Biochemist: The target is a tripartite motif-containing protein from Anaeramoeba flamelloides, possibly just one domain of it.
Its sequence: MKTNHPIQPKEKNSEVEIIWCDACLEDDRKVQAIVYCHDCEENLCEGCDSIHQIGKFRKHRRTDPKPNKNRTEKCPIHQNNKLSRYCKNCKKLICNECSFDHTNHETIAFDQPMDFYKELINEQKKCTKNHFERINEKFEQLNNSEEEMKSKKEKILSEISEFYLNQKKLLDLLEQNEIKLANDFF
Our starting 68-residue helical minibinder: MESLEERVERFLDRLGELLYDLGSGRISPEDARERAREYAAENPDLASNPSLQLPIRFVRAMASYREQ

Backbone model:
Amino acid sequence: MKTNHPIQPKEKNSEVEIIWCDACLEDDRKVQAIVYCHDCEENLCEGCDSIHQIGKFRKHRRTDPKPNKNRTEKCPIHQNNKLSRYCKNCKKLICNECSFDHTNHETIAFDQPMDFYKELINEQKKCTKNHFERINEKFEQLNNSEEEMKSKKEKILSEISEFYLNQKKLLDLLEQNEIKLANDFF
Amino acid sequence: MESLEERVERFLDRLGELLYDLGSGRISPEDARERAREYAAENPDLASNPSLQLPIRFVRAMASYREQ
Repeated sequence: MKTNHPIQPKEKNSEVEIIWCDACLEDDRKVQAIVYCHDCEENLCEGCDSIHQIGKFRKHRRTDPKPNKNRTEKCPIHQNNKLSRYCKNCKKLICNECSFDHTNHETIAFDQPMDFYKELINEQKKCTKNHFERINEKFEQLNNSEEEMKSKKEKILSEISEFYLNQKKLLDLLEQNEIKLANDFF
Repeated sequence: MESLEERVERFLDRLGELLYDLGSGRISPEDARERAREYAAENPDLASNPSLQLPIRFVRAMASYREQ
């Protein structure tokens, strides 16, 4: 009696977006989600949802899986709060509750005119350009070191080759001597 | 052939335009997320770089804010 695992149903992946379980994705496993937990804001597969129905999680509200494109970016400190502001001083997206921690900072609400967002992109481009300049400098240093190591490698390989070539010459000489001794005996 | 620096600048320019279009109402939050996802898929090495994630996160957070 062969009990094969069922062949997975053929899914129409070209036209339907598959929604993956968030917990399984953290373990690099792609398992289809069957529910979305609003309290945890995670898509869960059947296995993870079964664990989720135990203890304090059993009262969490669950609905159909929610595509990533519809998921809300949340504050990492105040997990139920939407991000709604940008702090220029910290270069961080913050929620309204986090604003109390940034009272002396220049913050920009998301409903502000978009000219402020041009400044954010320009600052990122300047920072990136400085990083590229440093990377190029390190690349030049590494290239110089690589050429030195390549030269040392070539010298070592040449020395090994020469050593074994000399050993082969010695073995040939010994062979010639043994042939000569045999010829002189007979 | 486009250098890594040129790729990063184009990536940031596209995200800046996307953020501007989203904030001005020229593009819906759903379309903005889709375009950000497309830009990230075109440049997965850039999209996974921690130093370049703020503009992507900004687009997603703004899209979420405007959807309510």
Where is the site?

Structural biologist: The binder's first and fourth helices meet a target helix running from about Tyr117 to Phe132 and a neighbouring hydrophobic patch around target Tyr86, Leu93 and Phe110. All structures and binding effects here are predicted, not measured.

Biochemist: Every swap is in the binder, and each trial is judged against the best design so far, the incumbent. First come Phe58 to Met and Glu67 to Gln. Phe58 lies against target Tyr86, Leu93, Phe110, Tyr117 and Leu120; Glu67 has no steady partner. How does the variant fare?

Structural biologist: About equally, as predicted, so the incumbent stays. The binder shifts, Gln67 stays free, and Met58 keeps those partners except Phe110. Methionine is probably greasy enough to substitute.

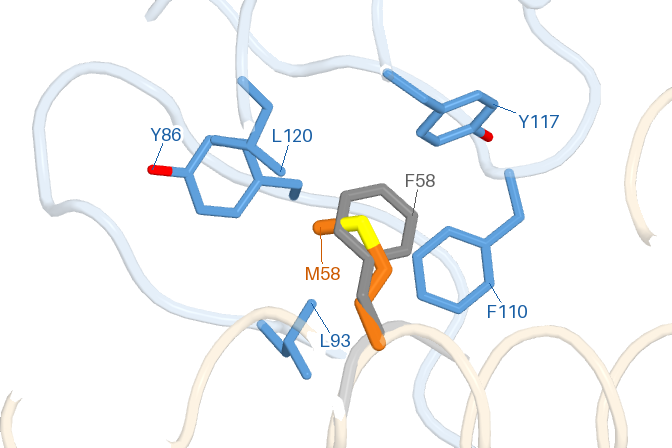
Phe58 to Met near target Tyr86, Leu93 and Phe110, old binder overlaid on the new pose, with the old side chain gray, the new orange and the target blue. Throughout, dashed lines are the polar contacts of just the one model drawn; a bond that most other predictions lack is treated as absent in the text.

Biochemist: Val8 touches target Thr128 and Phe132. Does Val8 to Thr compromise binding?

Structural biologist: No, predicted binding is intact, though the swap isn't kept. Threonine retains both contacts, probably because it shares valine's branched shape.

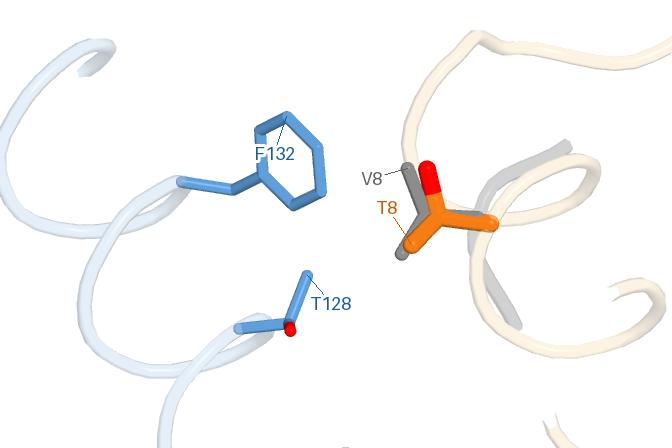
Val8 to Thr beside target Thr128 and Phe132.

Biochemist: Take Phe58 to Gln, in the hydrophobic patch, with Ser64 to Asp, where serine hydrogen-bonds to target Glu73's backbone. True or false: this binds less tightly.

Structural biologist: True, by prediction, and no reliable pose emerges. Burying a polar amide could be costly, as could placing an acid near Glu73.

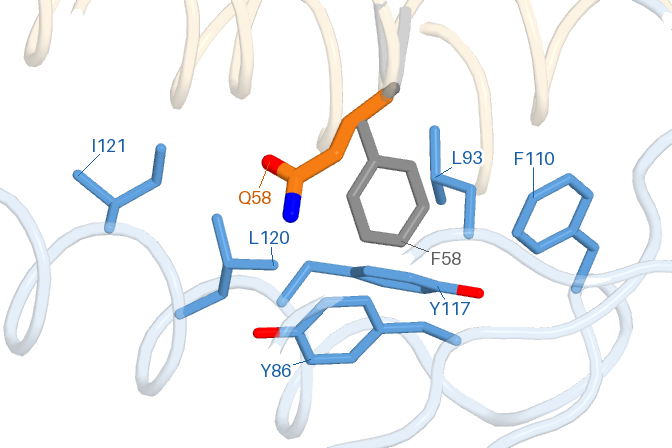
Phe58 to Gln near target Tyr86, Leu93 and Phe110, overlaid on the earlier pose.

Biochemist: Now Asp13 to Thr and Arg33 to Phe. Asp13 forms a salt bridge with target Lys125; Arg33, on the second helix, hydrogen-bonds to target Lys69's backbone. Does this retain, exceed or fall short of the incumbent's binding?

Structural biologist: It's predicted to retain it, without displacing the incumbent. The pose moves, Thr13 hydrogen-bonds to Lys125, and Phe33 finds no lasting partner. Neither original interaction seems essential.

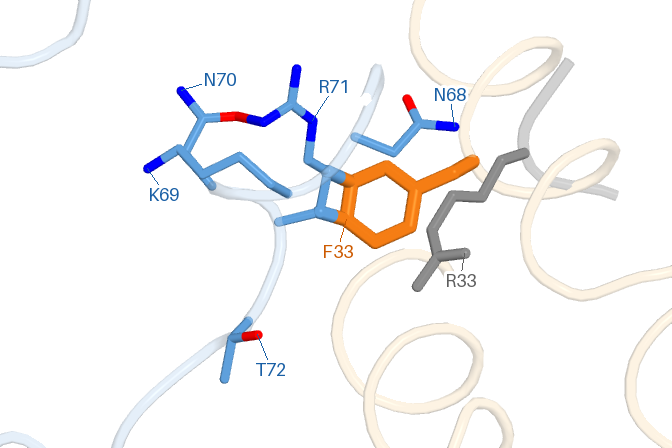
Arg33 to Phe near target Lys69 and Asn70.

Biochemist: Do Phe58 to Glu, in the patch, and Glu67 to Asp, outside the interface, favour or disfavour binding?

Structural biologist: They disfavour predicted binding, leaving the pose uncertain. I suspect Glu58, since a charge among hydrocarbon side chains sheds water without compensation.

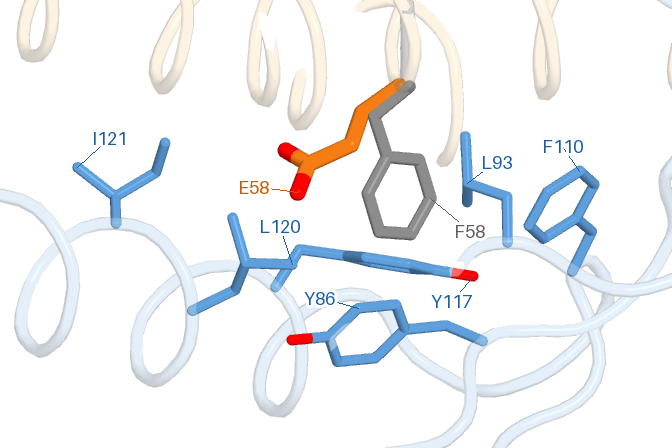
Phe58 to Glu near target Leu93, Phe110 and Tyr117, overlaid on the earlier pose.

Biochemist: Leu4 rests on target Phe132, and Leu19 on target Tyr117. How do Leu4 to Met and Leu19 to Arg fare?

Structural biologist: Worse in the prediction, with no dependable pose. Methionine stays hydrophobic, so arginine, charged and near target Lys118, is the likelier problem.

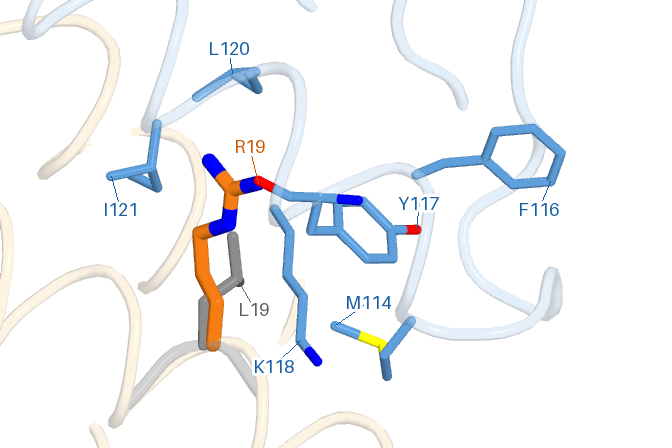
Leu19 to Arg near target Tyr117 and Lys118, overlaid on the earlier pose.

Biochemist: Next are Glu5 to Asp, Asp13 to Glu and Arg57 to Tyr. On the target, Glu5 touches Phe132, Asp13 pairs with Lys125, and Arg57 pairs with Glu73 and touches Leu93. Is binding compromised?

Structural biologist: No, computed binding holds, and the incumbent remains. The binder shifts, both acids keep their partners, and Tyr57 touches target Thr72 instead. The Glu73 salt bridge looks dispensable.

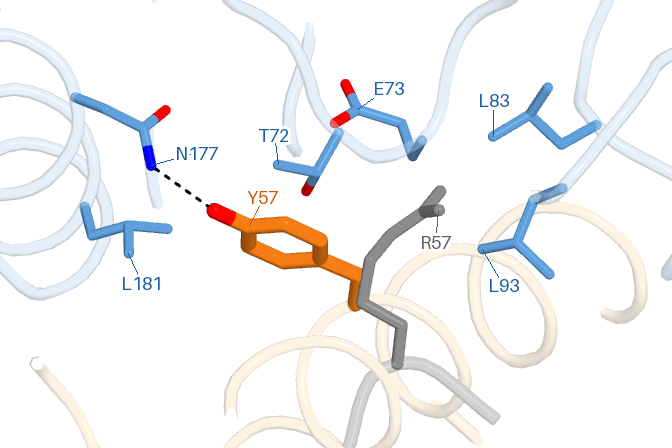
Arg57 to Tyr near target Thr72, Glu73 and Leu93.

Biochemist: Consider Tyr20 to Glu, Arg57 to Gln and Ser64 to Ala. Tyr20 touches target Met114 and Lys118, while Arg57 and Ser64 both engage target Glu73. True or false: this binds less tightly.

Structural biologist: False; it's predicted to bind more tightly and becomes the incumbent. Glu20 forms a salt bridge with Lys118. Gln57 hydrogen-bonds to target Thr72's backbone and lies against target Leu83 and Leu93, while Ala64 only grazes the surface. Either new polar link could help, but the swaps came together.

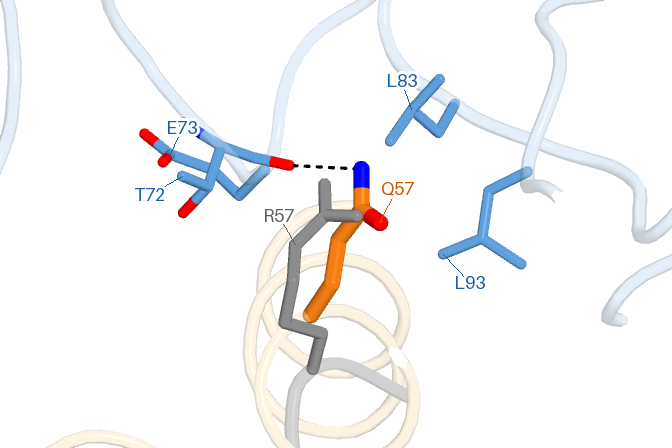
Arg57 to Gln near target Thr72, Leu83 and Leu93.

Biochemist: Then Glu34 to Arg, Phe58 to Met and Met62 to Phe. Glu34 has no steady partner, Phe58 fills the patch, and Met62 touches target Phe110 and Tyr117. Does this match, exceed or fall short of the incumbent?

Structural biologist: Its predicted binding falls short. Arg34 stays free, Met58 holds only target Leu93 and Phe110, and Phe62 loses Tyr117. Met58 was tolerated earlier, so perhaps the combination fits the patch poorly.

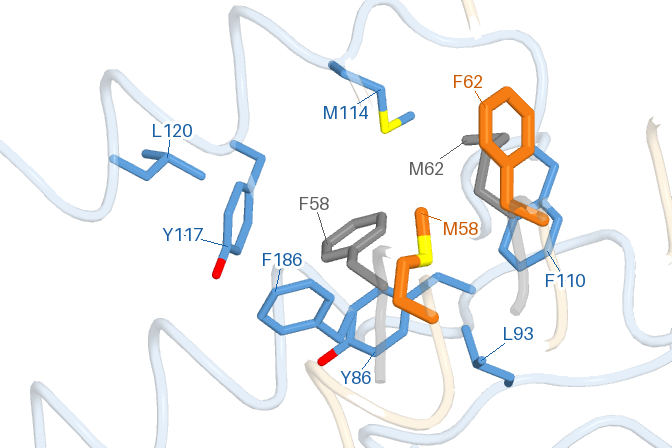
Phe58 to Met and Met62 to Phe near target Leu93, Phe110 and Tyr117.

Biochemist: What about Leu4 to Tyr, Glu20 to Asp and Ala61 to Lys? On the target, Leu4 meets Phe132, Glu20 meets Lys118, and Ala61 nestles against Glu73, Leu83 and Phe110.

Structural biologist: They strongly disfavour predicted binding, and no trustworthy pose results. A long, charged lysine may not fit alanine's niche, though the other swaps could contribute.

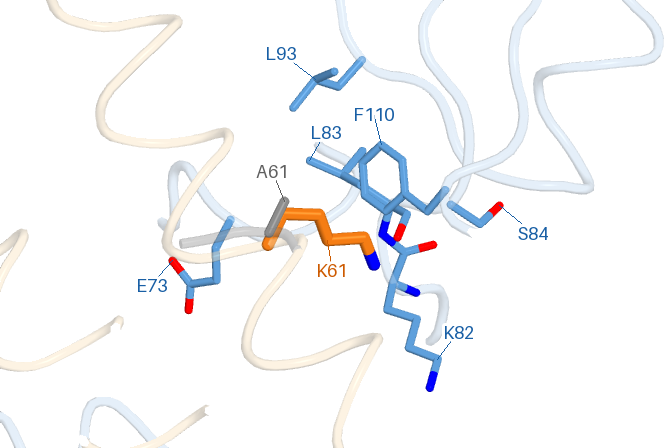
Ala61 to Lys near target Glu73, Leu83 and Phe110, overlaid on the earlier pose.

Biochemist: Along the target helix, our Glu5 touches Phe132, Val8 touches Thr128 and Phe132, and Pro55 touches Ile121 and Gln124. How do Glu5 to Gln, Val8 to Thr and Pro55 to His fare?

Structural biologist: Better, by prediction, and all are carried forward. Gln5 keeps Phe132, and Thr8 keeps only Thr128. His55 adds target Leu120 and a hydrogen bond to Gln124. Its ring offers both packing and polarity, making it a plausible but unproven contributor.

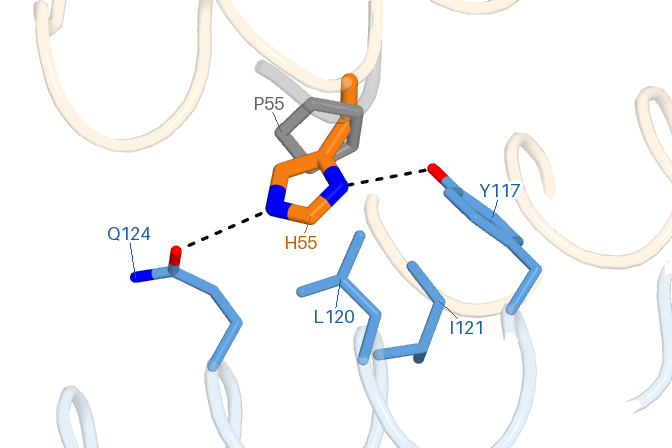
Pro55 to His near target Leu120, Ile121 and Gln124.

Biochemist: Gly23 just brushes target Met114. Does Gly23 to His compromise binding?

Structural biologist: It doesn't; it strengthens predicted binding and joins the incumbent. His23 lies against Met114 and hydrogen-bonds to the backbone of target Phe110 and Gln112, although binder Glu20 loses its salt bridge. This lone swap earns the credit, probably by reaching a loop that glycine couldn't.

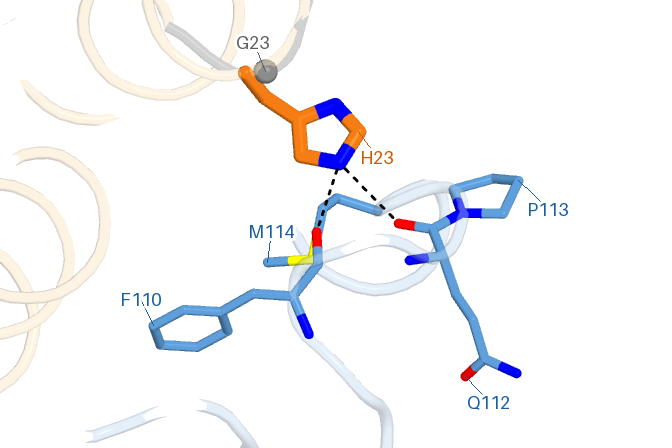
Gly23 to His beside target Phe110, Gln112 and Met114.

Biochemist: Take Gly16 to Trp, Ser51 to Gln and Tyr65 to Asn. Gly16 grazes target Tyr117, Ser51 grazes target Gln124, and Tyr65 covers target Ser84 and Phe110. True or false: this binds less tightly.

Structural biologist: True, as modelled. Trp16 reaches target Met114, Tyr117 and Lys118, Gln51 stays marginal, and Asn65 hydrogen-bonds to target Leu83's backbone. But Tyr65's packing and His23's backbone bonds disappear, which may outweigh those gains.

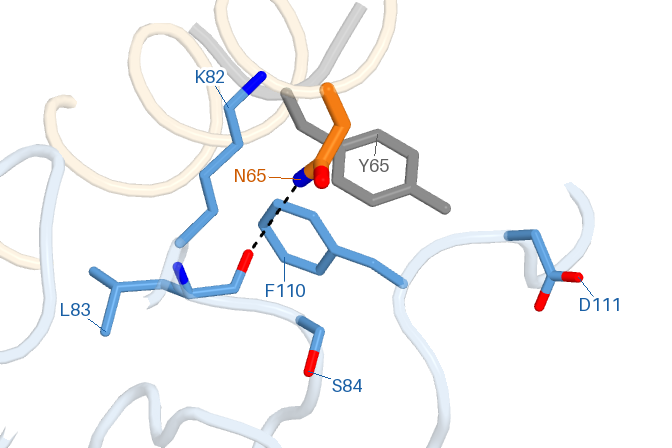
Tyr65 to Asn near target Leu83, Ser84 and Phe110.

Biochemist: Ala40 has no steady partner, and Glu67 skims target Lys82. With Ala40 to Met and Glu67 to Gln, is the incumbent's binding retained, exceeded or missed?

Structural biologist: Exceeded, in the prediction, so both are kept. Met40 stays off the target, Gln67 skims target Glu42, and binder Arg37 gains target Asp39. These contacts don't clearly explain the improvement.

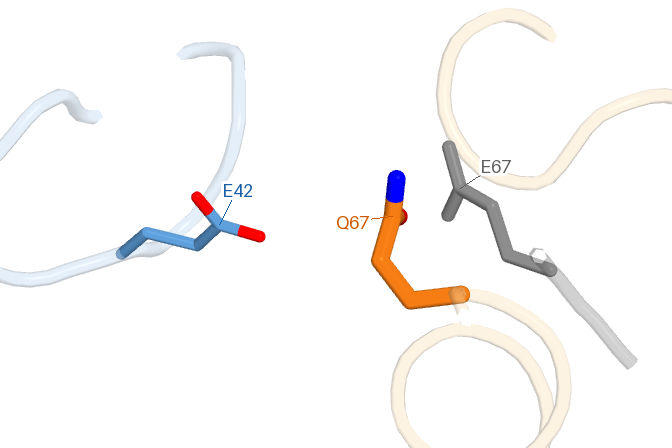
Glu67 to Gln near target Glu42.

Biochemist: Now Gln5 to Tyr, Leu54 to Lys and His55 to Leu. On the target, Gln5 touches Lys129 and Phe132, and Leu54 touches Tyr86. His55 now hydrogen-bonds to Tyr117 and touches Leu120 and Gln124. Favourable or unfavourable?

Structural biologist: Very unfavourable for predicted binding. Tyr5 adds target Thr128, Lys54 only brushes target Lys91, and Leu55 touches target Leu120 and Ile121 without hydrogen bonding. Binder Phe58 also loses Tyr86. Uncovering that ring, pairing like charges and losing histidine's bond could all hurt.

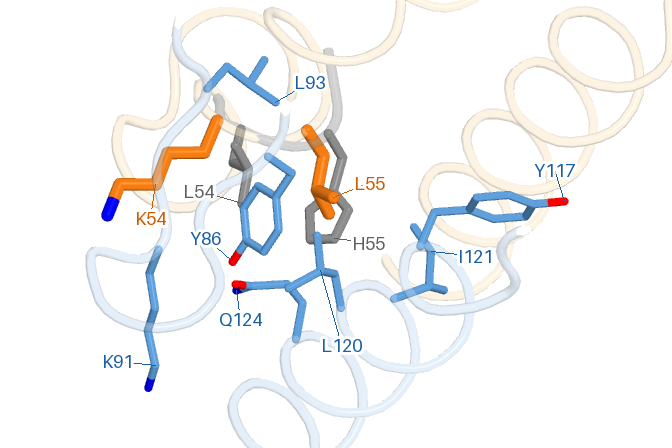
His55 to Leu and Leu54 to Lys near target Tyr86, Lys91 and Tyr117.

Biochemist: How do Ser51 to Asn, Phe58 to Met and Ala61 to Glu fare? Ser51 grazes target Gln124, Phe58 spans the patch, and Ala61 abuts target Leu83 and Phe110.

Structural biologist: Far worse by prediction, without a credible pose. Both charges tried at position 61 accompany large losses, suggesting a tight, nonpolar niche, though neither was tried alone.

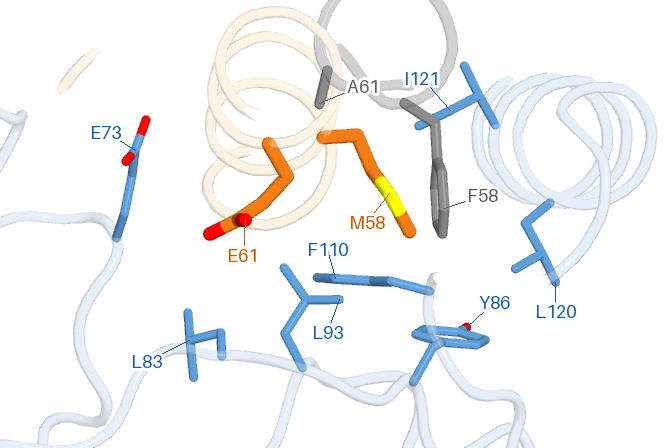
Phe58 to Met and Ala61 to Glu near target Leu83, Leu93 and Phe110.

Biochemist: Consider Leu19 to Phe, Arg33 to Tyr and Ala64 to Ser. On the target, Leu19 touches Tyr117, Arg33 now bonds to Cys40's backbone and Glu41, and Ala64 touches Glu73, its backbone bonding to Lys82. Is binding compromised?

Structural biologist: Yes, predicted binding is compromised. Phe19 adds target Met114, Tyr33 moves to target Asn70, and Ser64 keeps the Lys82 bond. Binder His55 and Gln57 lose their hydrogen bonds. Arg33 was replaceable earlier, but its newer salt bridge may matter more.

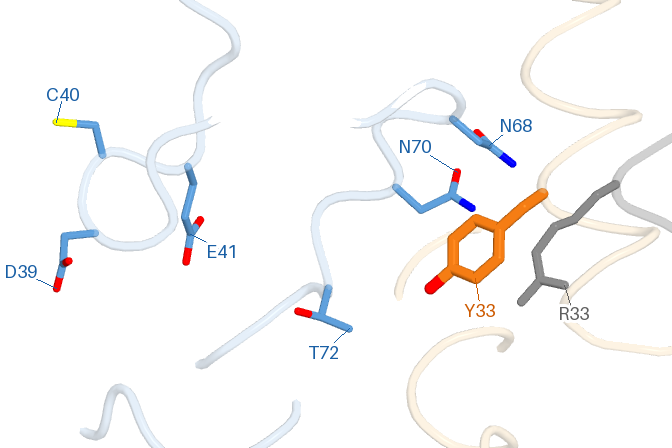
Arg33 to Tyr near target Cys40, Glu41 and Asn70.

Biochemist: Which design comes out best overall?

Structural biologist: The incumbent carrying Gln5, Thr8, Glu20, His23, Met40, His55, Gln57, Ala64 and Gln67. It's predicted to bind far better than the start, with a confidently modelled interface.
Its sequence: MESLQERTERFLDRLGELLEDLHSGRISPEDARERAREYMAENPDLASNPSLQLHIQFVRAMAAYRQQ

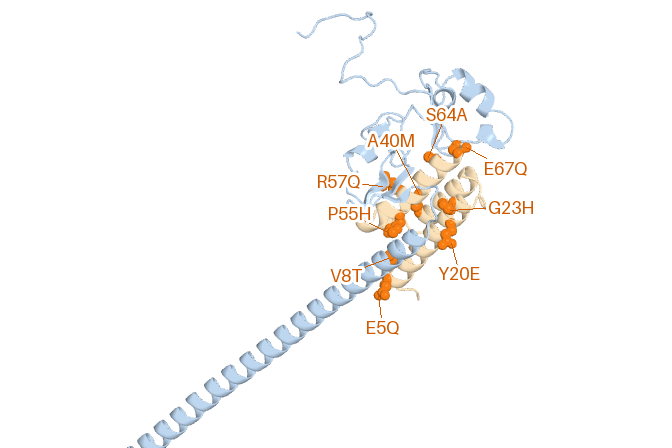
The final complex, target pale blue and binder pale orange, with changed side chains as orange spheres.

Biochemist: What does this target want from a binder?

Structural biologist: The predictions favour a hydrophobic centre on the binder's fourth helix: Phe58 against target Tyr86, Leu93, Phe110 and Tyr117, flanked by Leu54, Met62, Tyr65 and a small Ala61. On the first helix, Leu19 covers target Tyr117 and Leu4 meets target Phe132.

Around that centre, they favour hydrogen-bonding side chains: binder His23 to the target loop backbone, the best-isolated gain, His55 to the target helix, and Gln57 to target Thr72. Binder Arg33 and Arg37 suit the acidic edge at target Glu41 and Asp39, while binder positions 8 and 13 tolerate modest changes.

Avoid charges at binder positions 19, 54, 58 and 61, and small polar replacements for Phe58 or Tyr65, remembering that each warning rests on swaps made in combination.